How does an antibody grip a greasy patch surrounded by acids? The site on this target, a YceI family protein from Betaproteobacteria, mixed aromatic and aliphatic side chains with aspartates and glutamates. A binder had to cover the nonpolar surface while leaving the charged groups either a polar partner or access to water.

Target sequence: MGALRYGLAGLLLSAGLAAQAQTVDLAKSQLKFTFKQEEVPVEGQFRKFAAQVSFDPAKPEAGKAEVSVELSSVDGGSPDATGELGKKSWFDSAHFPQAKFSASGFKALGGGKFQAPGKLSLKGKTLPVTVTFTSKPEGKGLLLTGSTTVNRLAFAVGDGVWADTDSVADAVQVQFKLLVNP

Starting antibody Fv: VH: QVQLQQSGPRLVRPSQTLSLTCAISGDSVSRGLIYWSWIRQSPSRGLEWLGRTLKARSFDNDYAVSVKSRITVNPDTSRNQFTLQLNSVTPEDTALYYCARSKLNFGRIHSLKFDYWGQGTLVTVSS VL: QSALTQPASVSGSPGQSITISCTGTSSVVEYLDYLNWYQQHPDKAPKVLLYEVSKRPSGVSSRFSGSKSGNTASLTISGLQAEDQADYHCSSYASEGPQVFGGGTKLTVL

Predicted complex (target, then binder):
């Protein structure tokens, strides 16, 4: 009976160290995008994504993010837009079901702003993408609000008849809010 | 200002090929989100869409089923025009032929309206 | 047989309202939100009157309005004027092709 108390103490210390991981509250998070056709904004969002974020505003250089987006969860703002975005000319989501972003070594820009230099994998291509974001306390966690610009044709997104950048802008604004809890 | 100017013969014999040309000013035949169509009109059938210019990536139904075995619609970038070729014509192909422009809008890909039309060419098919 | 059916003719007197119907078969019904109306005066090319059922291009009078119910789209012309005497065509996307037209309706202003 007494020997079991000392054996469990070592196991409890190991379990305590594993409890430091942050979690993303996806129900209170969002991932949106905007691009223009002949100056008319087209707005959409992804309804299913996963995110693993490790971030301390006091130690941004240790920051890490891994985001995985289910491309079939796209909402293009209308049935026609949603259907088109899944097609071969766009995401080709039957063959490339996920987009992935990974970043590490964040940089403070001052004024509560940060940079996350990373890589975006989309439609079989992996290219560098830097995200800029702010961090603000929100409840017991951090609300990360940020954006980046992605050149869609570098990933062959919206090629074919849609590749005319005078008609459909190459620049896509990506905006997000991530609620990260301790 | 977009204008469409049609040319071509007004009399074609049965079994021959009907060939019409539509010259474009104020726009480009090669613009990626613009389709250039041929539409014909007869008293018995009204307006009939025949087909449109093929893109580097074509959609499955760029030609009307009723004529797709006989029709070709070709852009000519160097002259900024496009053509109709309709093979093996019969008297039932007698009609007033129009060329017309439509835009492909993202998010509204099924919403295609013809915003500019040529002047029309009456083609008679008879021996 | 066209996938869009219109009456061959309608008539009305100046100042009255008239309605022109356009009824789709199954190949058009799921695309009826994309139905267009064209006005065509004698010896002229058709001109866009309404698009996406009820939207008016710049320069088209508010006397022209559009609606749909079930498998039928309707063009209504209020305050009928002599200049409204023309042929009217409906057109829509369809499963057999990107564009099909109705048979056309001749409007006579009495």
């Amino acid at each position: 009976m007494g020997a079991l108390r000392y054996g469990l103490a070592g196991l409890l210390l190991s379990a305590g160290l594993a409890a430091q991981a942050q979690t993303v509250d996806l129900a209170k998070s969002q991932l949106k995008f905007t691009f223009k056709q002949e100056e008319v904004p087209v707005e959409g969002q992804f309804r299913k994504f996963a995110a693993q974020v490790s971030f301390d505003p006091a130690k941004p250089e240790a920051g890490k993010a891994e985001v995985s987006v289910e491309l079939s969860s796209v909402d293009g703002g209308s049935p026609d837009a949603t259907g088109e975005l899944g097609k071969k000319s766009w995401f080709d989501s039957a063959h490339f079901p996920q987009a992935k972003f990974s970043a590490s070594g964040f940089k403070a820009l001052g004024g509560g702003k940060f940079q996350a230099p990373g890589k975006l994998s989309l439609k079989g291509k992996t290219l560098p993408v830097t995200v800029t974001f702010t961090s603000k306390p929100e409840g017991k966690g951090l609300l990360l609000t940020g954006s980046t610009t992605v050149n869609r044709l570098a990933f062959a997104v919206g090629d074919g008849v849609w590749a005319d950048t005078d008609s459909v802008a190459d620049a896509v604004q990506v905006q997000f809010k991530l609620l990260v809890n301790p | 200002q977009v204008q469409l100017q049609q040319s071509g013969p007004r009399l074609v014999r049965p079994s021959q090929t009907l060939s019409l040309t539509c010259a474009i000013s104020g726009d480009s035949v090669s613009r990626g989100l613009i389709y250039w169509s041929w539409i014909r009109q007869s008293p018995s059938r009204g307006l009939e869409w025949l087909g449109r210019t093929l893109k580097a990536r074509s959609f499955d139904n760029d030609y009307a089923v009723s004529v797709k075995s006989r029709i070709t619609v070709n852009p000519d970038t160097s002259r900024n025009q496009f053509t109709l070729q309709l093979n093996s014509v019969t008297p039932e192909d007698t009609a007033l032929y129009y060329c017309a422009r439509s835009k492909l809008n993202f998010g509204r890909i099924h919403s295609l309206k013809f915003d500019y039309w040529g002047q029309g060419t009456l083609v008679t098919v008879s021996s | 047989q066209s996938a869009l059916t219109q009456p061959a003719s309608v008539s009305g007197s100046p100042g009255q309202s008239i309605t022109i119907s356009c009824t789709g078969t199954s190949s058009v019904v799921e695309y009826l939100d994309y139905l267009n109306w064209y006005q065509q005066h004698p010896d002229k090319a058709p001109k866009v009157l309404l698009y996406e059922v009820s939207k008016r291009p710049s320069g088209v009078s508010s006397r022209f309005s559009g609606s749909k119910s079930g498998n039928t789209a309707s063009l209504t012309i209020s305050g009928l004027q002599a200049e409204d005497q023309a042929d009217y065509h409906c057109s829509s996307y369809a499963s057999e092709g990107p564009q099909v037209f109705g048979g056309g309706t001749k409007l006579t202003v009495l």

All the structures and binding effects described here came from a predictive model, not from measurements at the bench. Binder residues are marked heavy or light, and unmarked residues belong to the target. Numbering runs sequentially along each chain rather than following an antibody scheme. Each mutant was built from, and compared with, the current lead, which at first was the starting design.

## Mutant 1: heavy L104->W

Heavy L104, in CDR-H3, lay against W162 and made a backbone hydrogen bond to Q37. Replacing it with tryptophan reduced predicted binding, and the mutation was dropped. The model could not place this mutant reliably, so crowding by the larger ring was only a possible explanation.

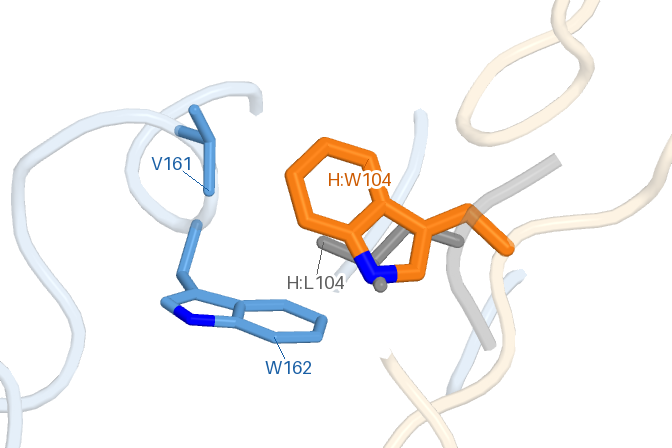
Heavy L104->W, with the old side chain in gray, the new one in orange, and target V161 and W162 in blue. Only one of the repeated predictions is pictured each time, with dashes for its possible hydrogen bonds; some don't hold up in repeat predictions, and the text doesn't count them.

## Mutant 2: heavy L33->Q/L104->W

The same tryptophan was paired with a glutamine in place of heavy L33, a CDR-H1 residue that touched Q37, W162 and S167. Predicted binding was again reduced, and both leucines stayed. No dependable pose emerged, and since the tryptophan had been unfavorable alone, the pair said little about glutamine.

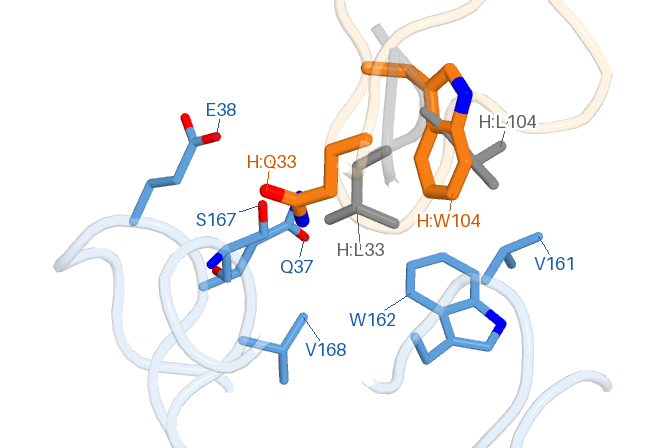
Heavy L33->Q/L104->W laid onto the earlier design's pose, near target Q37, W162 and S167.

## Mutant 3: heavy R108->M

Heavy R108 in CDR-H3 only grazed D80. Exchanging it for uncharged methionine reduced predicted binding, so the current lead stood. The mutant's placement was uncertain, but a positive charge may have been useful near this acidic surface even without a salt bridge.

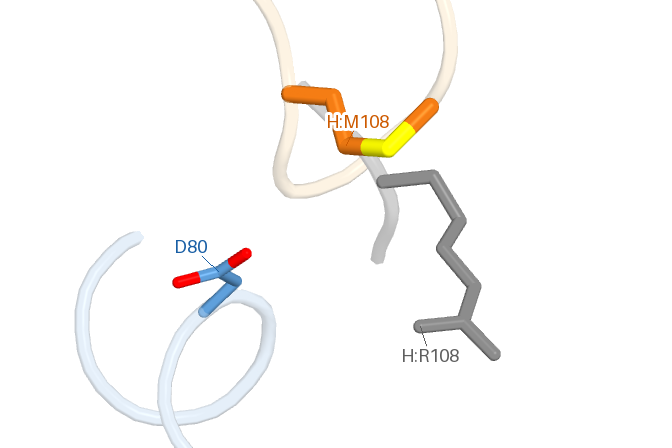
Heavy R108->M beside target D80.

## Mutant 4: heavy H110->P

Proline replaced heavy H110, a CDR-H3 residue that hydrogen bonded to D80 through both backbone and side chain. The result was reduced predicted binding, and histidine was kept. There was no trustworthy structure to inspect. Proline has neither a backbone NH nor a polar side chain, however, so it probably could not have preserved those bonds.

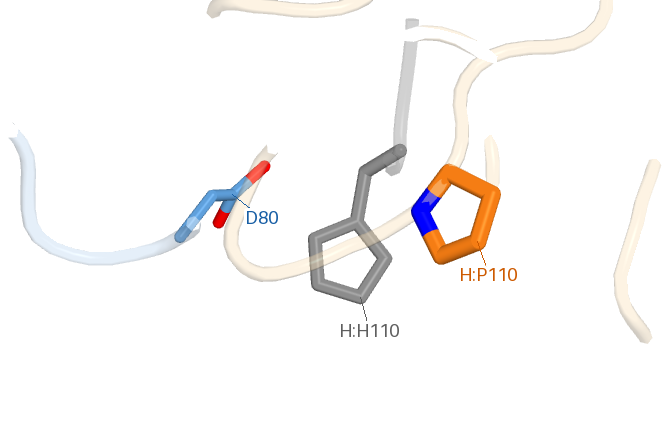
Heavy H110->P laid onto the earlier design's pose, with target D80.

## Mutant 5: heavy I109->F

Next door, heavy I109 made its own backbone hydrogen bond to D80 and rested on W162. With phenylalanine there, predicted binding was reduced and the mutant was set aside. Its contacts could not be assigned with confidence. Both residues are hydrophobic, which suggested a problem of size or shape.

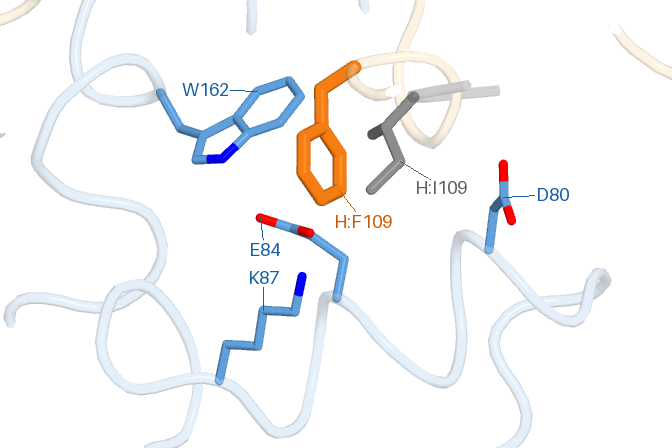
Heavy I109->F laid onto the earlier design's pose, among target D80, E84, K87 and W162.

## Mutant 6: heavy G107->Q

Heavy G107 in CDR-H3 met the target through a backbone hydrogen bond to S78. Changing it to glutamine greatly improved predicted binding, and this mutant became the current lead.

Glutamine kept the backbone bond and added a side-chain hydrogen bond to S78. Elsewhere, heavy I109 reached E84, heavy L54 met V161, and heavy K55 traded its V161 contact for a salt bridge with D164. The gain probably reflected both a polar side chain suited to the target loop and a better fit across the interface.

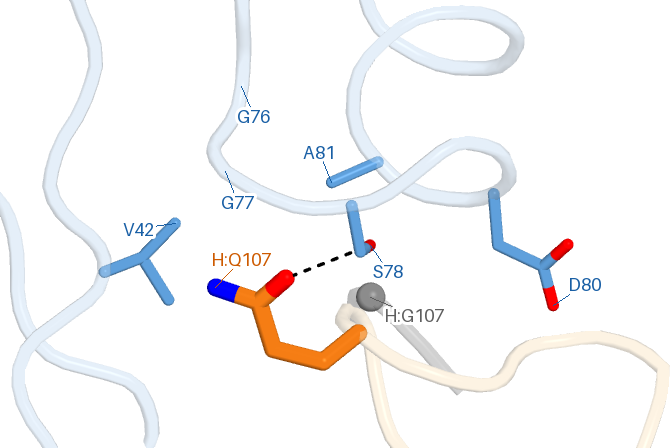
Heavy G107->Q with target V42, G76, G77, S78, D80 and A81.

## Mutant 7: heavy F106->K

Lysine took the place of heavy F106, whose ring projected from CDR-H3 among F35, V42, A81, E84, L85, W90 and W162 while its backbone bonded to Q37. Predicted binding was sharply reduced, and phenylalanine stayed. No reliable pose was found. The likely cost was putting a charge into a mostly nonpolar pocket.

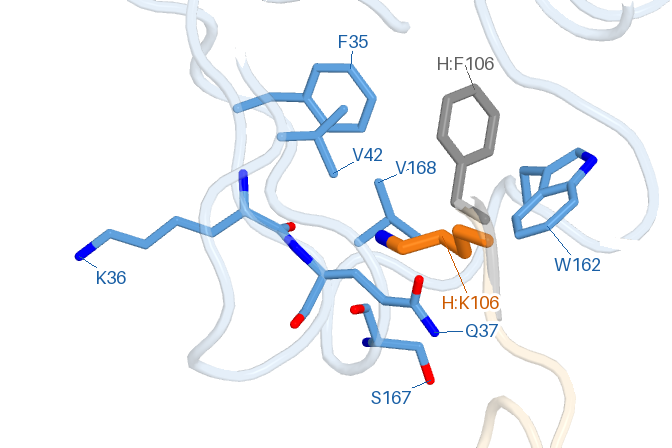
Heavy F106->K laid onto the earlier design's pose, near target F35, Q37, V42 and W162.

## Mutant 8: heavy R57->Q

Heavy R57 in CDR-H2 had formed a salt bridge with D159 in the starting design, but in the current lead it merely brushed G160 and V161. A glutamine here left predicted binding essentially unchanged and was not adopted. It made no lasting target contact, so the arginine had apparently contributed little in this background.

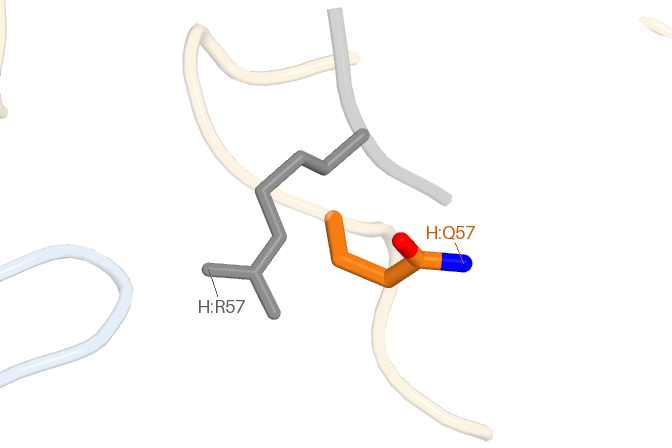
Heavy R57->Q, with the old binder laid onto the new pose and no target residue close enough to draw.

## Mutant 9: heavy Q107->F

Heavy Q107, with its backbone and side-chain bonds to S78, was changed to phenylalanine. This strongly reduced predicted binding, and glutamine remained. The ring found V42 and the backbone bond survived, but the side-chain bond was gone. Heavy L54 and heavy F59 also lost V161, and heavy K55 lost D164. A bulky nonpolar group here seemed to unsettle the wider interface.

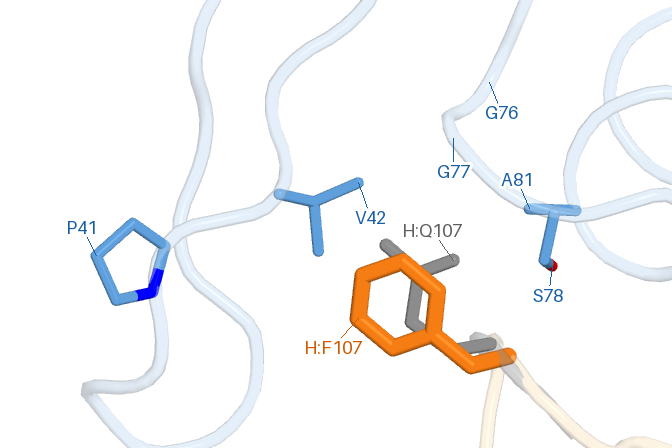
Heavy Q107->F near target P41, V42, G76 and S78.

## Mutant 10: heavy I109->R

Arginine was tried in place of heavy I109, which now lay against D80, E84 and W162 and still bonded to D80 through its backbone. Predicted binding was greatly reduced, so the mutation was discarded.

The arginine kept the D80 contacts and formed a salt bridge with E84, but it left W162 and came close to the positive K87. Heavy G32 gained a backbone bond to D164, while the heavy K55 salt bridge, the heavy Q107 side-chain bond to S78 and the packing of light Y34 against D80 disappeared. The new ion pair apparently could not pay for the repulsion and lost contacts.

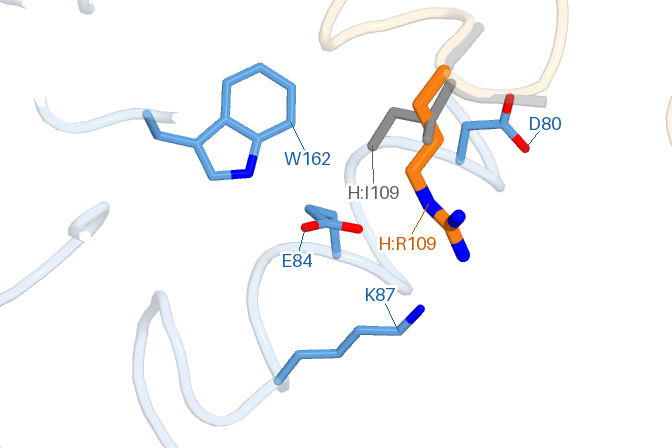
Heavy I109->R among target D80, E84, K87 and W162.

## Mutant 11: heavy D60->E

Heavy D60 in CDR-H2 had no consistent contact with the target. Lengthening it by one methylene, to glutamate, improved predicted binding, and the mutation joined the current lead.

The glutamate itself only skimmed V161. Heavy R57 regained its salt bridge with D159 and settled against A163, while heavy K55 lost D164 and heavy F59 lost V161. Direct contact did not explain the gain, which may have come from a shift in how the loop sat.

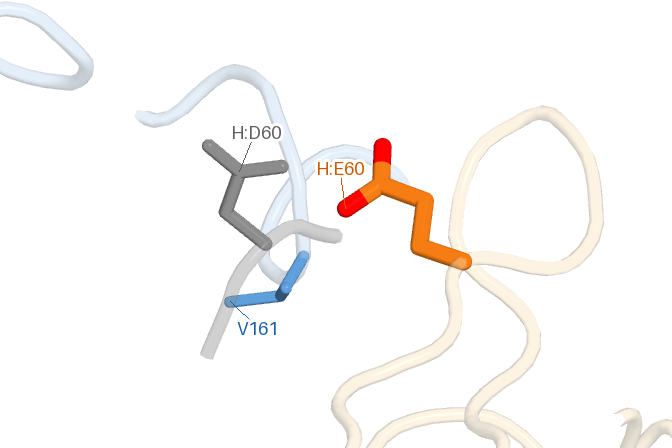
Heavy D60->E near target V161, with the old binder laid onto the new pose.

## Mutant 12: heavy L54->I/R108->K

Two conservative mutations came together: isoleucine for heavy L54, which touched V161 from CDR-H2, and lysine for heavy R108, at the fringe of D80. Predicted binding improved, and both were carried forward.

Each new residue made much the same contact as its predecessor. Elsewhere, heavy L33 reached V168, and heavy L104 gained V161 while giving up its backbone bond to Q37. Closer nonpolar packing was a plausible cause, though neither mutation could be credited alone.

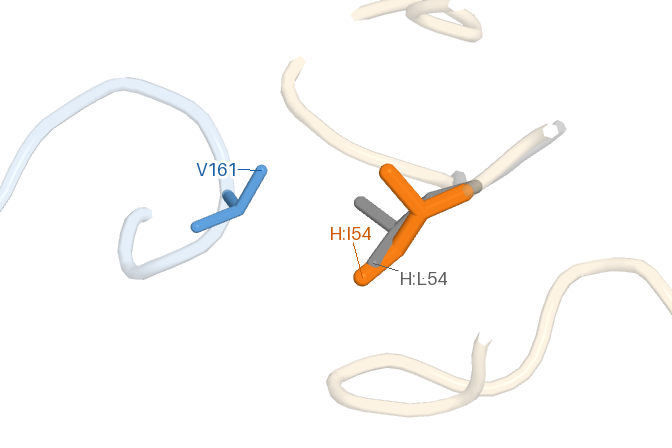
Heavy L54->I against target V161.

## Mutant 13: heavy G32->N/L33->S

In CDR-H1, asparagine replaced heavy G32, which had faint contacts with E38, D164 and S167, and serine replaced heavy L33, which nestled against Q37, W162, S167 and V168. The pair markedly reduced predicted binding and was rejected.

Asparagine leaned on D164 and hydrogen bonded to its backbone, while serine bonded to the backbone of V161. The leucine's packing was lost, as was a bond from heavy Q107 to the G76 backbone. The new polar contacts were probably poor compensation, although the two mutations' effects could not be separated.

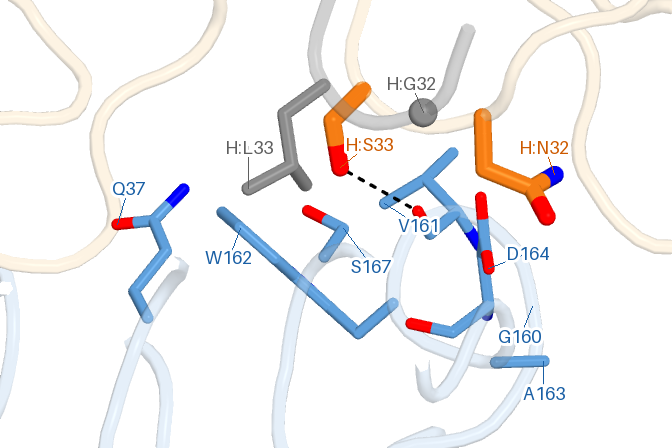
Heavy G32->N/L33->S near target Q37, V161, W162, D164 and S167.

## Mutant 14: heavy R31->S/F106->V

This mutant put serine at heavy R31, a CDR-H1 residue salt-bridged to E38, and valine at heavy F106 in the hydrophobic pocket. Predicted binding was about unchanged, and the current lead was retained.

Serine made no stable contact. Valine lost L85 but still touched F35, V42, E84, W90 and W162, along with Q37, and made backbone bonds to Q37 and A81. Heavy Q107 exchanged its side-chain hydrogen bonds for contact with V42, so those bonds were apparently not indispensable. The pocket seemed to accept a smaller hydrophobe, though the two mutations might have offset each other.

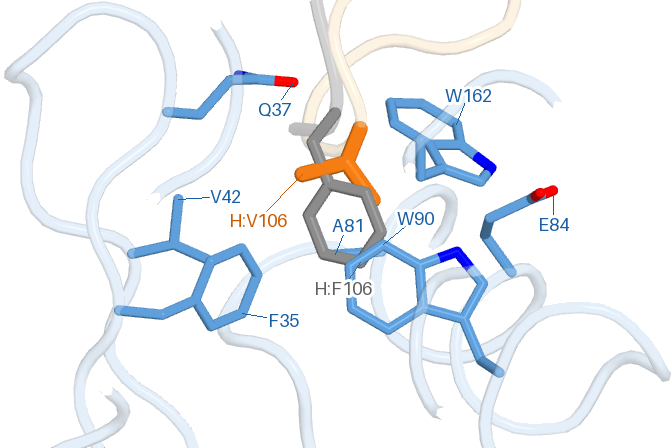
Heavy F106->V among target F35, V42, A81, W90 and W162.

## Mutant 15: heavy L33->Y

Heavy L33 was now mutated alone, bringing tyrosine to the spot beside Q37, W162, S167 and V168. A large reduction in predicted binding followed, and leucine was kept. Tyrosine hydrogen bonded to E38 and lay against E38 and S167, but lacked the other three contacts. As with the serine mutant, a new hydrogen bond seemed to be worth less than the leucine's fit.

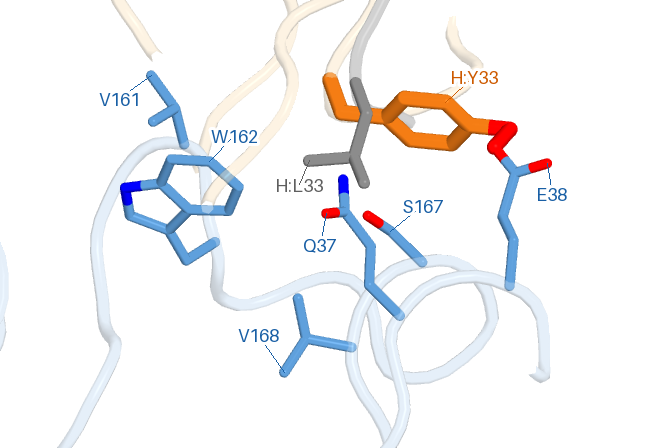
Heavy L33->Y near target Q37, E38, W162, S167 and V168.

## Mutant 16: heavy I109->G

Glycine removed the side chain with which heavy I109 touched D80, E84 and W162. Predicted binding was severely reduced, and the current lead held. Only a glancing contact with D80 remained, without the backbone hydrogen bond. Isoleucine probably both filled the space and steadied the backbone for that bond.

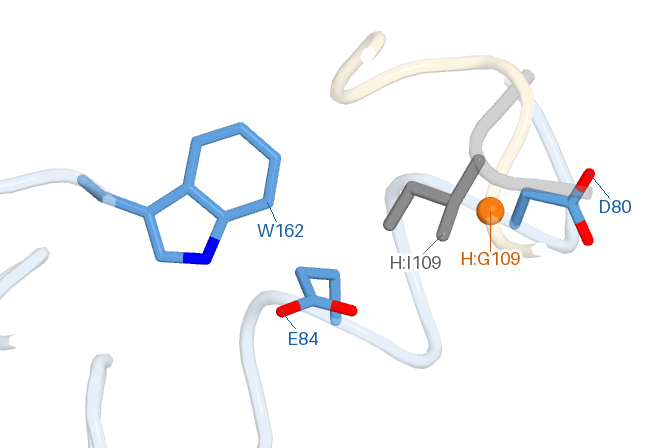
Heavy I109->G with target D80, E84 and W162.

## Mutant 17: heavy E60->M

Heavy E60, in light contact with G160 and V161, was changed to methionine. Predicted binding was effectively unchanged, so glutamate stayed. Methionine made fuller contact with both residues, to no clear benefit. Taken with the earlier aspartate, this hinted that length mattered more here than charge.

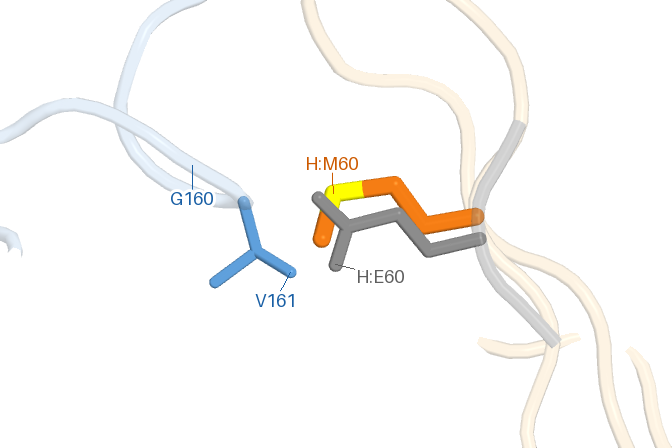
Heavy E60->M beside target G160 and V161.

## What the predictions favored

The best design overall was mutant 12, carrying heavy L54->I/D60->E/G107->Q/R108->K. Its predicted binding was greatly improved over the start, and its interface was modelled with confidence.

Final sequence: VH: QVQLQQSGPRLVRPSQTLSLTCAISGDSVSRGLIYWSWIRQSPSRGLEWLGRTIKARSFENDYAVSVKSRITVNPDTSRNQFTLQLNSVTPEDTALYYCARSKLNFQKIHSLKFDYWGQGTLVTVSS VL: QSALTQPASVSGSPGQSITISCTGTSSVVEYLDYLNWYQQHPDKAPKVLLYEVSKRPSGVSSRFSGSKSGNTASLTISGLQAEDQADYHCSSYASEGPQVFGGGTKLTVL

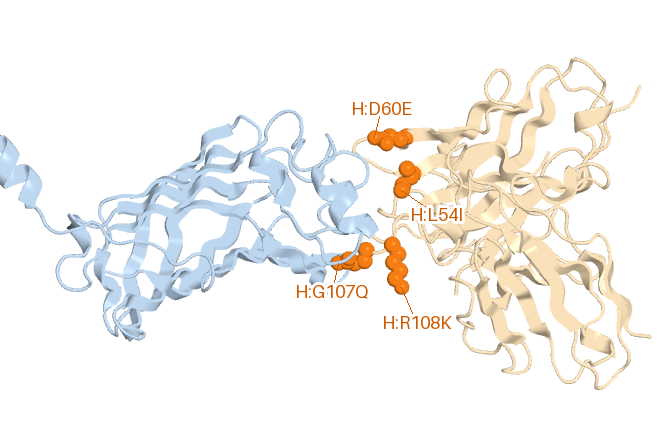
The whole final complex, with the target in pale blue, the binder in pale orange, and side chains that differ from the start as orange spheres.

The predictions favored a hydrophobic core around W162, built from heavy L33, L104, F106 and I109. Medium-sized aliphatic side chains did best at heavy 33, 104 and 109. Heavy 106 called for a nonpolar residue, either phenylalanine or, in the one pairing tested, valine.

Around that core they favored polar partners: glutamine at heavy 107 for G76 and S78, and the backbones of heavy I109 and H110, plus the histidine side chain, for D80. Light Y34 also rested on D80, and a positive residue was preferred nearby at heavy 108. The rim looked more forgiving. Heavy I54 covered V161, heavy 60 took glutamate or methionine, and heavy R31 and R57 paired with E38 and D159, although neither salt bridge was shown to be essential.

The changes to avoid, according to the model, were large aromatics at heavy 33, 104, 107 and 109, a positive charge at heavy 106 or 109, glycine at heavy 109 and proline at heavy 110. An added hydrogen bond or salt bridge did not rescue predicted binding in any mutant that gave up packing against W162.